The starting design was a 118-residue nanobody (VHH) modelled against a helical face of the flagellar protein FliT from Sedimentibacter. All structures and binding outcomes described here were computed, not measured.

Target sequence: MENLFKSKLEAVERLNSFTREIAELSLKTDYDNVNSMVEKRNEYIVAVREIDEKIIKMNSINDTDEIKNIKKLINQSVQEIIEMDKQIRKNLSDEIKLVKAKLNEPASSLGQLNIKA

Starting nanobody: EVQLLESGGGEVQPGGSLRLSCAASGFTIGDVLTHWYRQAPGKQREWVSTITPSGRTNYAESVKGRFTISRDNAKNTLYLQMSSLRAEDTAVYYCARADFGNPPQDVWGQGTLVTVKP

Backbone model:
Amino acid sequence: MENLFKSKLEAVERLNSFTREIAELSLKTDYDNVNSMVEKRNEYIVAVREIDEKIIKMNSINDTDEIKNIKKLINQSVQEIIEMDKQIRKNLSDEIKLVKAKLNEPASSLGQLNIKA
Amino acid sequence: EVQLLESGGGEVQPGGSLRLSCAASGFTIGDVLTHWYRQAPGKQREWVSTITPSGRTNYAESVKGRFTISRDNAKNTLYLQMSSLRAEDTAVYYCARADFGNPPQDVWGQGTLVTVKP
């Protein structure tokens, strides 16, 4: 059980780090790279989801101090991802408006998966 | 190959300080979770502290406020700064990283002994 929560925390931290790269790119006018990276981010989301499925199947009812603290670290990292995701969505929306104005073509928004969904 | 090597243990008086080091090889310490554990004679190994790739830290209640986990990515080294040491802190201290293979298991160092004299 502890190893599954540690595994989830590492997967969430990888998602966090990759989301940060996307957020940094979204401040630049490099829409194609941001879009490509958002698509690749789905691999990190799937990795977290697969671990969650294993945790649910284990049906643990007792948390050790270590597990409680790992859960706190997961929650903190997820909250940071949520904040970065809001910023990415705003930056992409602004970028799409600029591209639309230049190219006179419809903008398409890309789906982003919320890890808590 | 993944290796962890603890050092910095020794004898200290109550209220004293020590800094433990854990040199990592075969992986980048800043990319993974790393932990300190300790095992007192005749007792179960207990979790002490964790640091995440993003630099977030947490501590067991028994050491909170007295111990600080940190790392130096350039040296690929994990640290545990211990202060206000007490007799109950006497233990072999281990650094560890989780290995999420199948089966998952932790990778441990050999341990370093900390003795707080009465």
């Amino acid at each position: 059980m502890e190893n599954l929560f540690k595994s989830k925390l590492e997967a969430v931290e990888r998602l966090n780090s990759f989301t940060r790269e996307i957020a940094e790119l979204s401040l630049k006018t490099d829409y194609d790279n941001v879009n490509s990276m958002v698509e690749k981010r789905n691999e990190y989301i799937v990795a977290v989801r697969e671990i969650d499925e294993k945790i649910i199947k284990m049906n643990s009812i007792n948390d050790t101090d270590e597990i409680k603290n790992i859960k706190k670290l997961i929650n903190q990292s997820v909250q940071e991802i949520i904040e970065m995701d809001k910023q990415i969505r705003k930056n992409l929306s602004d970028e799409i408006k600029l591209v639309k104005a230049k190219l006179n073509e419809p903008a398409s928004s890309l789906g982003q998966l919320n890890i808590k969904a | 190959e993944v290796q962890l090597l603890e050092s910095g243990g020794g004898e200290v008086q109550p209220g004293g300080s020590l800094r433990l080091s854990c040199a990592a090889s075969g992986f980048t310490i800043g990319d993974v979770l790393t932990h300190w554990y300790r095992q007192a004679p005749g007792k179960q190994r207990e979790w002490v502290s964790t640091i995440t790739p993003s630099g977030r830290t947490n501590y067991a209640e028994s050491v909170k406020g007295r111990f600080t986990i940190s790392r130096d990515n350039a040296k690929n080294t994990l640290y545990l700064q211990m202060s206000s040491l007490r007799a109950e802190d006497t233990a072999v201290y281990y650094c560890a990283r989780a290995d999420f293979g199948n089966p998952p298991q932790d990778v441990w160092g050999q341990g370093t002994l900390v003795t707080v004299k009465p």

Residues are numbered sequentially along each chain, not by an antibody scheme. Target Lys6 was surrounded by the binder's Leu33 and His35 in CDR1, Tyr37 in the framework, and Phe100 and Asp106 in CDR3, the last forming a salt bridge with it. Binder Tyr37 also hydrogen-bonded to target Glu66, while framework Trp47 lay against target Asp65, Glu66 and Asn69. In CDR2, Thr52, Pro53 and Ser54 gathered around target Glu13, and Thr50, Arg56 and Asn58 faced the target stretch from Asn69 to Glu80.

Each trial made one substitution in the binder and was compared with the current lead, initially the starting design.

## Trial 1: position 105

Changing glutamine 105 to leucine sharply decreased predicted affinity. This CDR3 glutamine had no steady contact with the target, yet the leucine variant could not be placed on FliT with confidence. The contacts did not explain the loss.

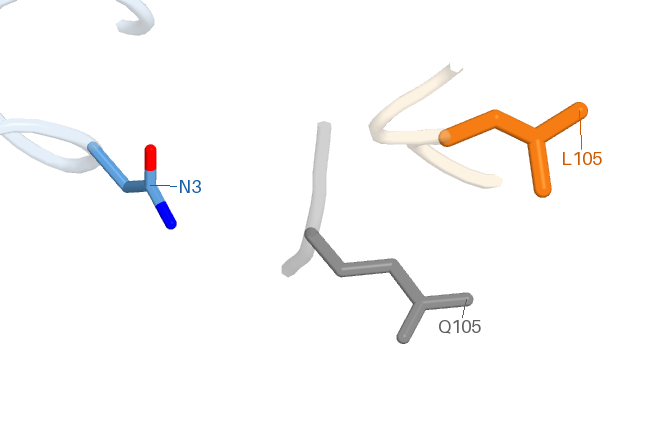
Glutamine 105 (gray) to leucine (orange), overlaid on the earlier design's pose, with target Asn3 (blue). Throughout, dashed lines are the polar contacts of just the one model drawn; the text goes by what most predictions agree on, which may be fewer bonds.

## Trial 2: position 56

With arginine 56 changed to tyrosine, computed binding went down steeply. The CDR2 arginine had rested against target Gln76 and formed a salt bridge with Glu80, whereas the variant had no reliable binding geometry. A neutral ring cannot supply that charge pairing, which may account for the result.

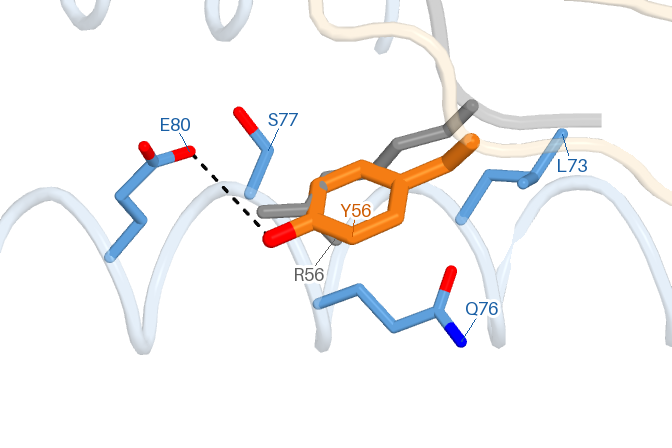
Arginine 56 to tyrosine, with target Leu73, Gln76, Ser77 and Glu80.

## Trial 3: position 32

The valine 32 to tyrosine variant was expected to be a much weaker binder. Valine, in CDR1, had only grazed target Glu10, and with tyrosine the modelled complex became uncertain. The large ring may have disturbed the loop that positions the binder's neighbouring Leu33.

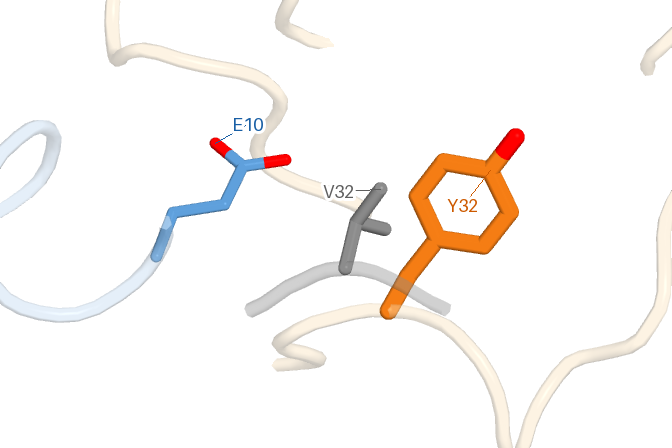
Valine 32 to tyrosine, with target Glu10.

## Trial 4: position 52

The substitution of threonine 52 to tyrosine was predicted to be highly damaging. This CDR2 threonine had packed against target Leu9, Glu13 and Leu73 and hydrogen-bonded to Glu13, its methyl and hydroxyl groups suiting a partly nonpolar, partly acidic patch. No convincing complex emerged with tyrosine, which was probably too large for the space.

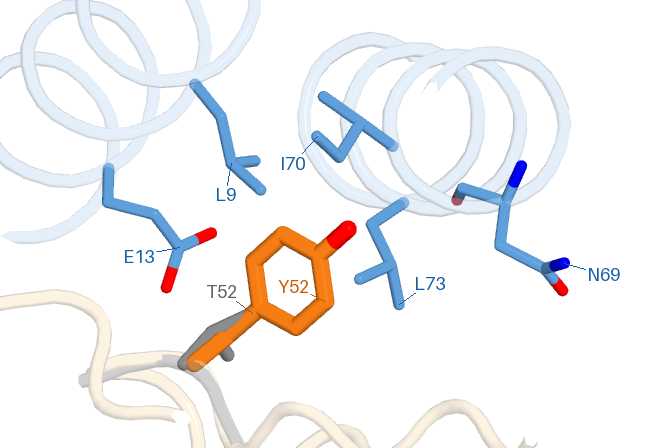
Threonine 52 to tyrosine, overlaid on the earlier pose, with target Leu9, Glu13 and Leu73.

## Trial 5: position 58

Predicted affinity decreased greatly on changing asparagine 58 to phenylalanine. The CDR2 asparagine had hydrogen-bonded to the backbone and side chain of target Asn69 and lain against both that residue and Leu73. The variant's placement was unresolved, possibly because a rigid ring could not fit so close to the helix.

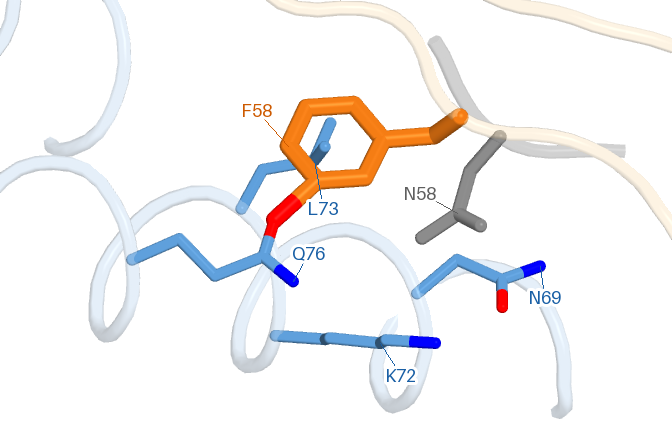
Asparagine 58 to phenylalanine, with target Asn69, Lys72, Leu73 and Gln76.

## Trial 6: position 50

Changing threonine 50 to glycine sent computed binding far down. The threonine had given CDR2 a contact with target Leu73, and without it the nanobody had no dependable modelled position. Removing the side chain may have left a gap or loosened the strand leading into the loop.

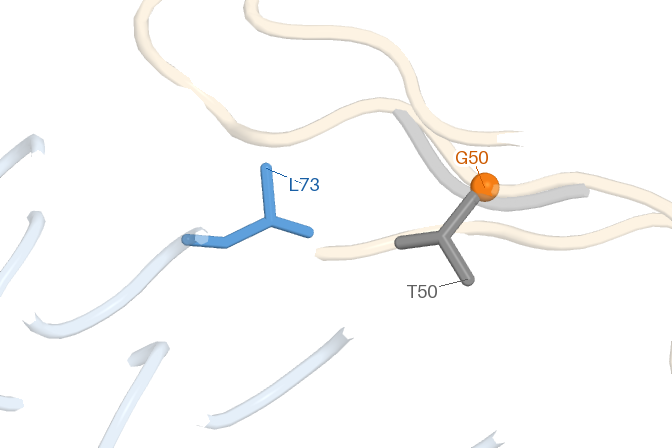
Threonine 50 to glycine, overlaid on the earlier pose, with target Leu73.

## Trial 7: position 58

The substitution of asparagine 58 to arginine was expected to give a far weaker binder. The fit against target Asn69 and Leu73 gave way to an uncertain arrangement. Arginine can donate hydrogen bonds, but its length may have crowded the site, and its charge would have been close to target Lys72.

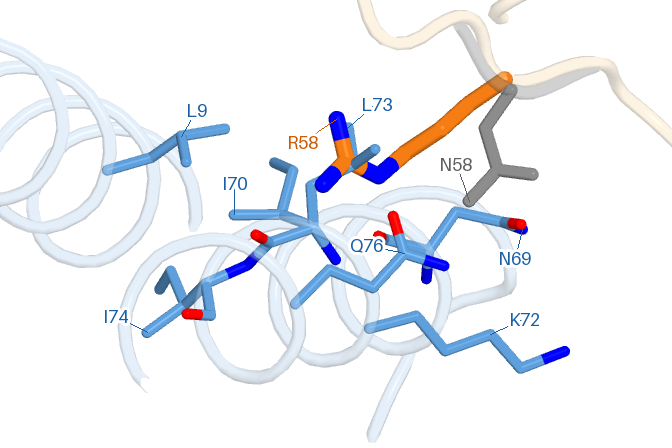
Asparagine 58 to arginine, overlaid on the earlier pose, with target residues including Asn69, Lys72 and Leu73.

## Trial 8: position 104

Converting proline 104 to valine was predicted to be severely damaging. The proline had made no consistent target contact, so the variant's poorly defined docking had no direct explanation. Proline restricts the backbone and may have helped to hold CDR3 in shape.

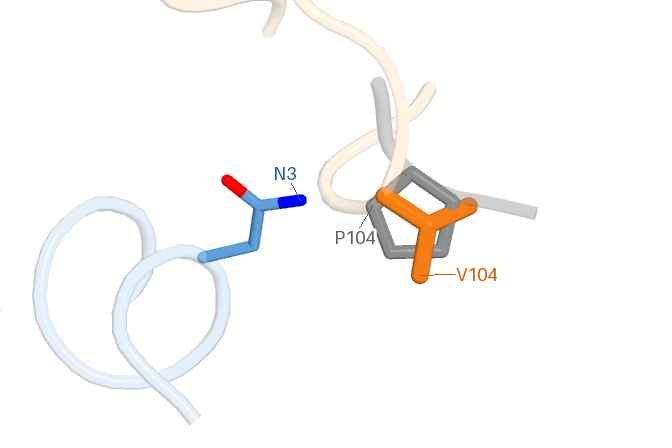
Proline 104 to valine, with target Asn3.

## Trial 9: position 58

Computed binding went down markedly when asparagine 58 was changed to leucine. No trustworthy interface replaced the one in which asparagine met target Asn69 and Leu73. Leucine has a similar reach, but its branched, nonpolar tip is thicker than a flat amide, again suggesting limited room.

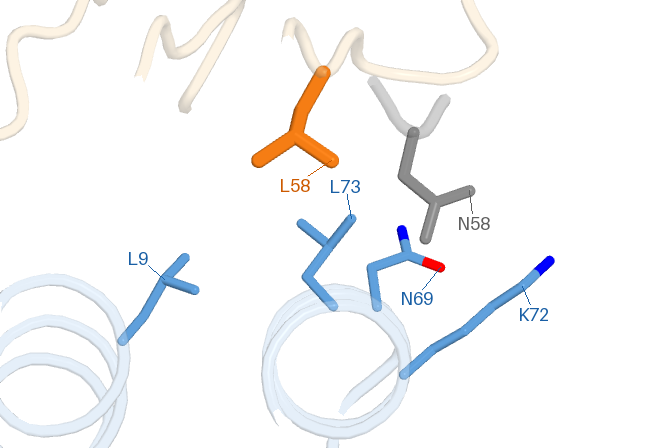
Asparagine 58 to leucine, with target Leu9, Asn69, Lys72 and Leu73.

## Trial 10: position 59

Changing tyrosine 59 to arginine left predicted affinity about the same. Both residues only brushed target Asn69, suggesting that this CDR2 side chain contributed little to the interface. The substitution was not kept.

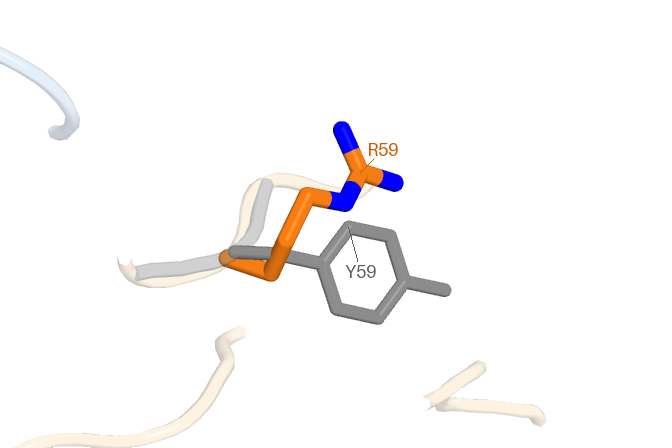
Tyrosine 59 to arginine, with no target residue close enough to be drawn.

## Trial 11: position 54

The substitution of serine 54 to aspartate greatly decreased predicted affinity. Serine had hydrogen-bonded to target Glu13 through both its backbone and its hydroxyl. Aspartate would set a negative charge beside that glutamate, and repulsion plausibly explains why the variant lacked a well-defined binding mode.

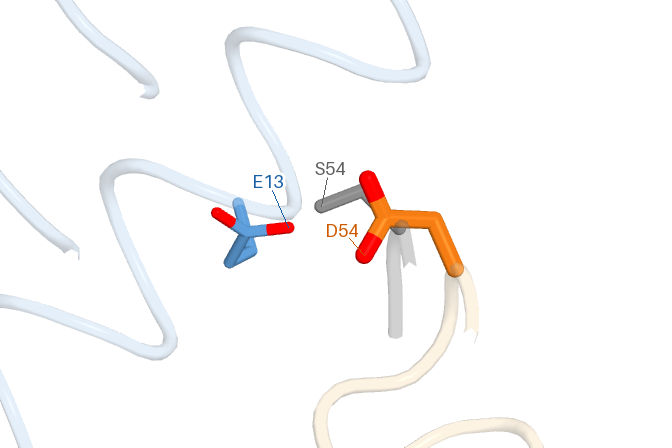
Serine 54 to aspartate, with target Glu13.

## Trial 12: position 54

With serine 54 changed to lysine, the nanobody was expected to be a much weaker binder. Although lysine complements the charge of target Glu13, the complex could not be modelled reliably. Together with the aspartate result, this suggested that serine's small size and short-range hydrogen bonding mattered more than charge.

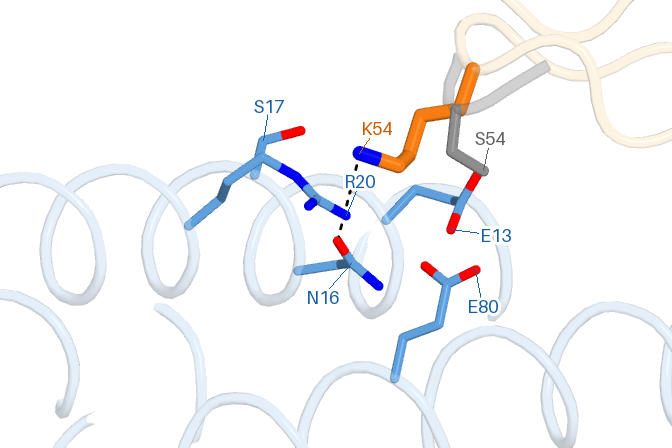
Serine 54 to lysine, with target Glu13, Asn16, Ser17, Arg20 and Glu80.

## Trial 13: position 58

Changing asparagine 58 to tyrosine was predicted to be very damaging. Where asparagine had fitted against target Asn69 and Leu73, tyrosine left the nanobody's orientation in doubt. Its hydroxyl apparently could not offset the bulk of the ring. The starting design remained the current lead.

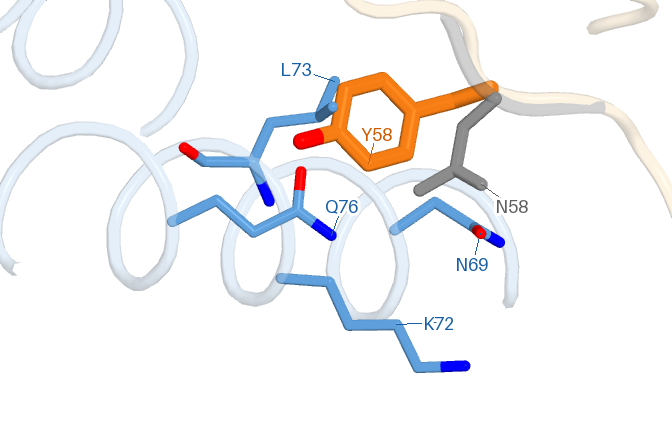
Asparagine 58 to tyrosine, overlaid on the earlier pose, with target Asn69, Lys72, Leu73 and Gln76.

## Trial 14: position 53

Changing proline 53 to leucine increased predicted affinity, and the variant became the current lead. Proline had packed only against target Glu13. Leucine extended this CDR2 contact to Glu10 and Arg14 and made a backbone hydrogen bond to Glu13. Unlike proline, it has a backbone NH to offer a carboxylate, and its side chain can cover the nonpolar stems of charged residues.

Elsewhere, binder Arg56 gained a salt bridge with target Glu13, and binder Asp31 and Pro104 gained backbone hydrogen bonds to target Arg14 and Asn3, respectively. The benefit may therefore have been spread across the interface.

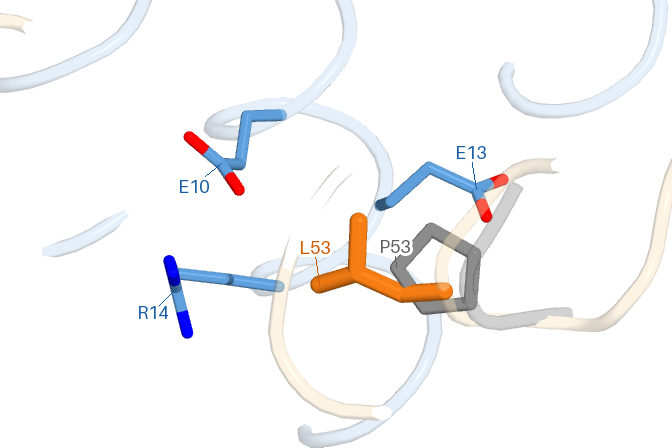
Proline 53 to leucine, with target Glu10, Glu13 and Arg14.

## Trial 15: position 59

The substitution of tyrosine 59 to valine was predicted to be tolerated, with essentially no change. Valine, like tyrosine, scarcely reached target Asn69, although binder Leu33 lost its backbone hydrogen bond to target Glu10. The position again seemed indifferent to its side chain, and the current lead kept its tyrosine.

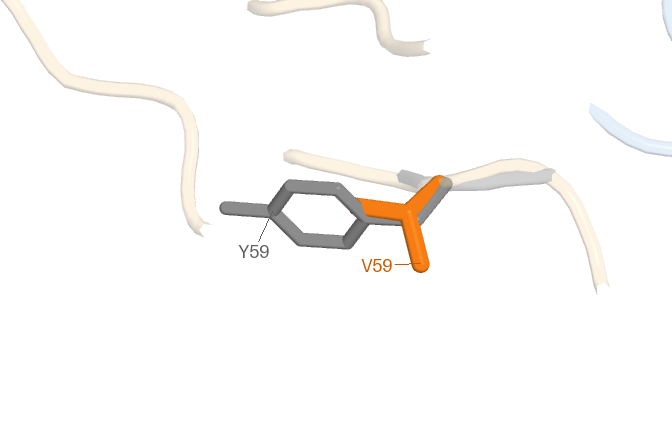
Tyrosine 59 to valine, with no target residue near enough to appear.

## Trial 16: position 98

With alanine 98 changed to phenylalanine, computed binding went up. Alanine, in CDR3, had made only marginal contact with target Lys6, whereas the ring packed against it, and binder Phe100 now also reached target Asn3. Binder Asp106 lost its salt bridge with Lys6, and binder Pro104 lost its packing and backbone hydrogen bond with Asn3.

Covering the lysine's long hydrocarbon stem may have been worth more than the interactions given up. Phe98 joined Leu53 in the current lead.

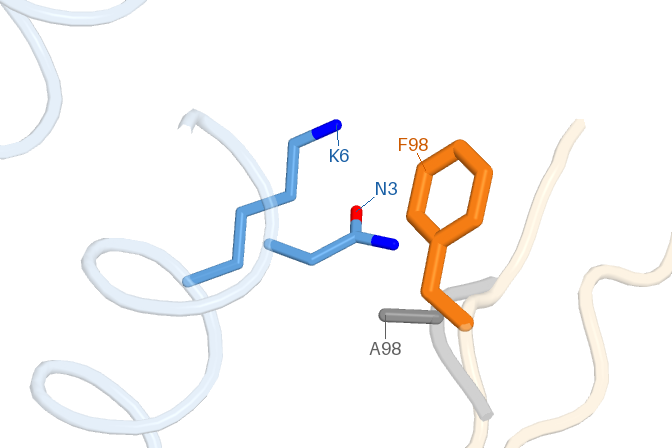
Alanine 98 to phenylalanine, with target Asn3 and Lys6.

## Trial 17: position 56

Changing arginine 56 to tyrosine, now alongside Leu53 and Phe98, again decreased predicted affinity sharply. Arginine had lain against target Gln76 and paired with Glu80, and had also reached Glu13 when Leu53 was introduced. Tyrosine yielded no credible docking in either background, consistent with a need for positive charge near these glutamates.

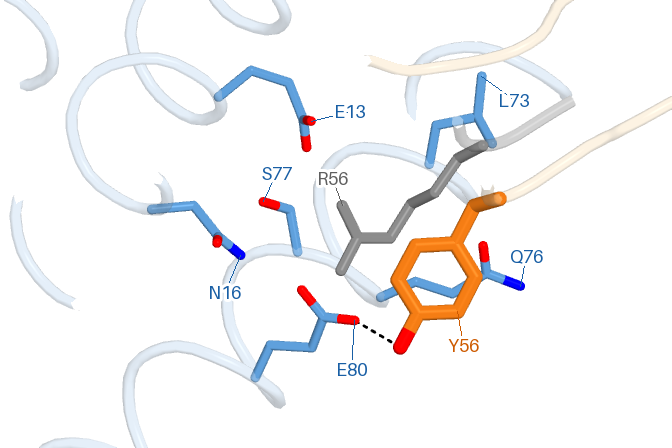
Arginine 56 to tyrosine, with target residues including Glu13, Gln76, Ser77 and Glu80.

## Trial 18: position 100

The phenylalanine 100 to isoleucine variant was expected to be a weaker binder and was not kept. The CDR3 ring had spanned target Asn3, Lys6, Ser7 and Glu10, but isoleucine retained only Ser7. Binder Asp106 gained a hydrogen bond to Asn3, while binder Leu33 lost its backbone bond to Glu10. Hydrophobicity alone seemed insufficient, as the shorter, branched side chain did not cover successive helical turns.

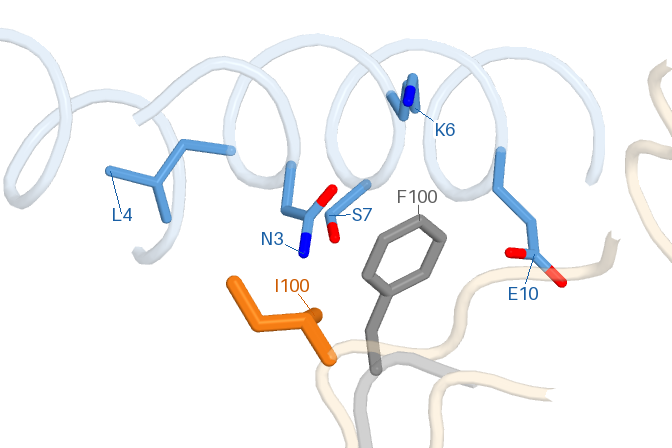
Phenylalanine 100 to isoleucine, with target Asn3, Leu4, Lys6, Ser7 and Glu10.

## Trial 19: position 58

Changing asparagine 58 to glycine was predicted to be advantageous, and the substitution was kept. Glycine gave up the hydrogen bond to target Asn69 and only skimmed Asn69 and Leu73, while binder Glu61, in the framework, gained a backbone hydrogen bond to target Asp65.

Removing the side chain may have let this edge of the nanobody settle closer to the helix. That would fit the losses with phenylalanine, arginine, leucine and tyrosine, although those were tested in the starting design.

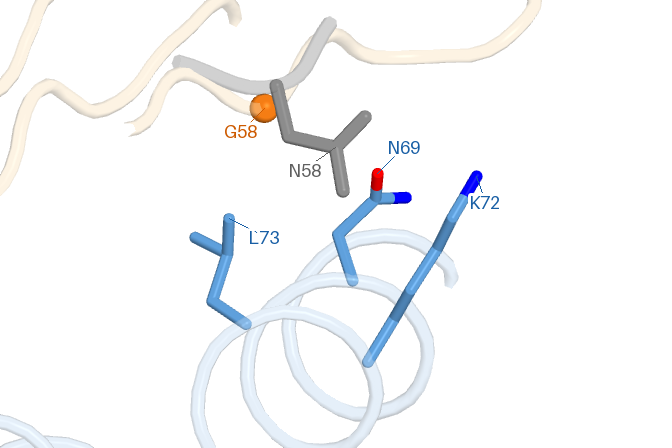
Asparagine 58 to glycine, with target Asn69, Lys72 and Leu73.

## The final design

The best design combined proline 53 to leucine, alanine 98 to phenylalanine and asparagine 58 to glycine. It was expected to be a far stronger binder than the starting design, and its interface was predicted with confidence.

Final nanobody: EVQLLESGGGEVQPGGSLRLSCAASGFTIGDVLTHWYRQAPGKQREWVSTITLSGRTGYAESVKGRFTISRDNAKNTLYLQMSSLRAEDTAVYYCARFDFGNPPQDVWGQGTLVTVKP

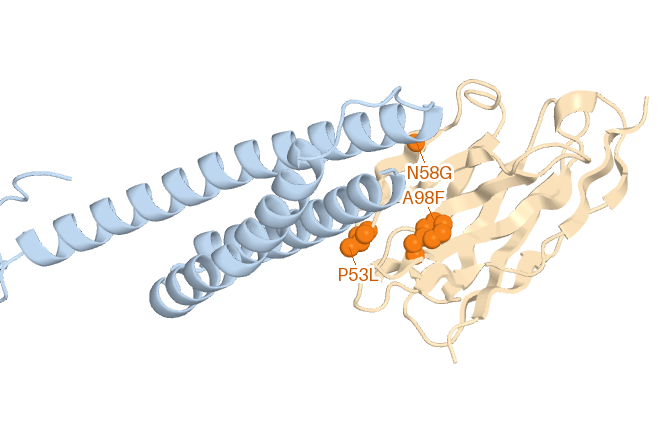
The final complex, with the target pale blue, the binder pale orange and the side chains that differ from the start as orange spheres.

## What the target wants from a binder

The predictions favored an interface built around target Lys6 and Glu13. Near Lys6, they preferred aromatic rings at binder positions 98 and 100, alongside Leu33, His35 and Tyr37. Near Glu13, they preferred small hydroxyl residues at binder positions 52 and 54, leucine with its free backbone NH at 53, and arginine at 56 to bridge target Glu13 and Glu80. Along the target stretch from Asp65 to Leu73, binder Tyr37 and Trp47 supplied contacts that were never varied, glycine was favored at 58, and position 59 accepted quite different side chains.

The predictions disfavored added bulk at binder positions 32, 52 and 58, a charged residue of either sign at 54, tyrosine at 56, isoleucine at 100 and removal of the side chain at 50. They also favored keeping binder Pro104 and Gln105, where substitutions were costly even though neither residue had steadily touched the target in the starting design.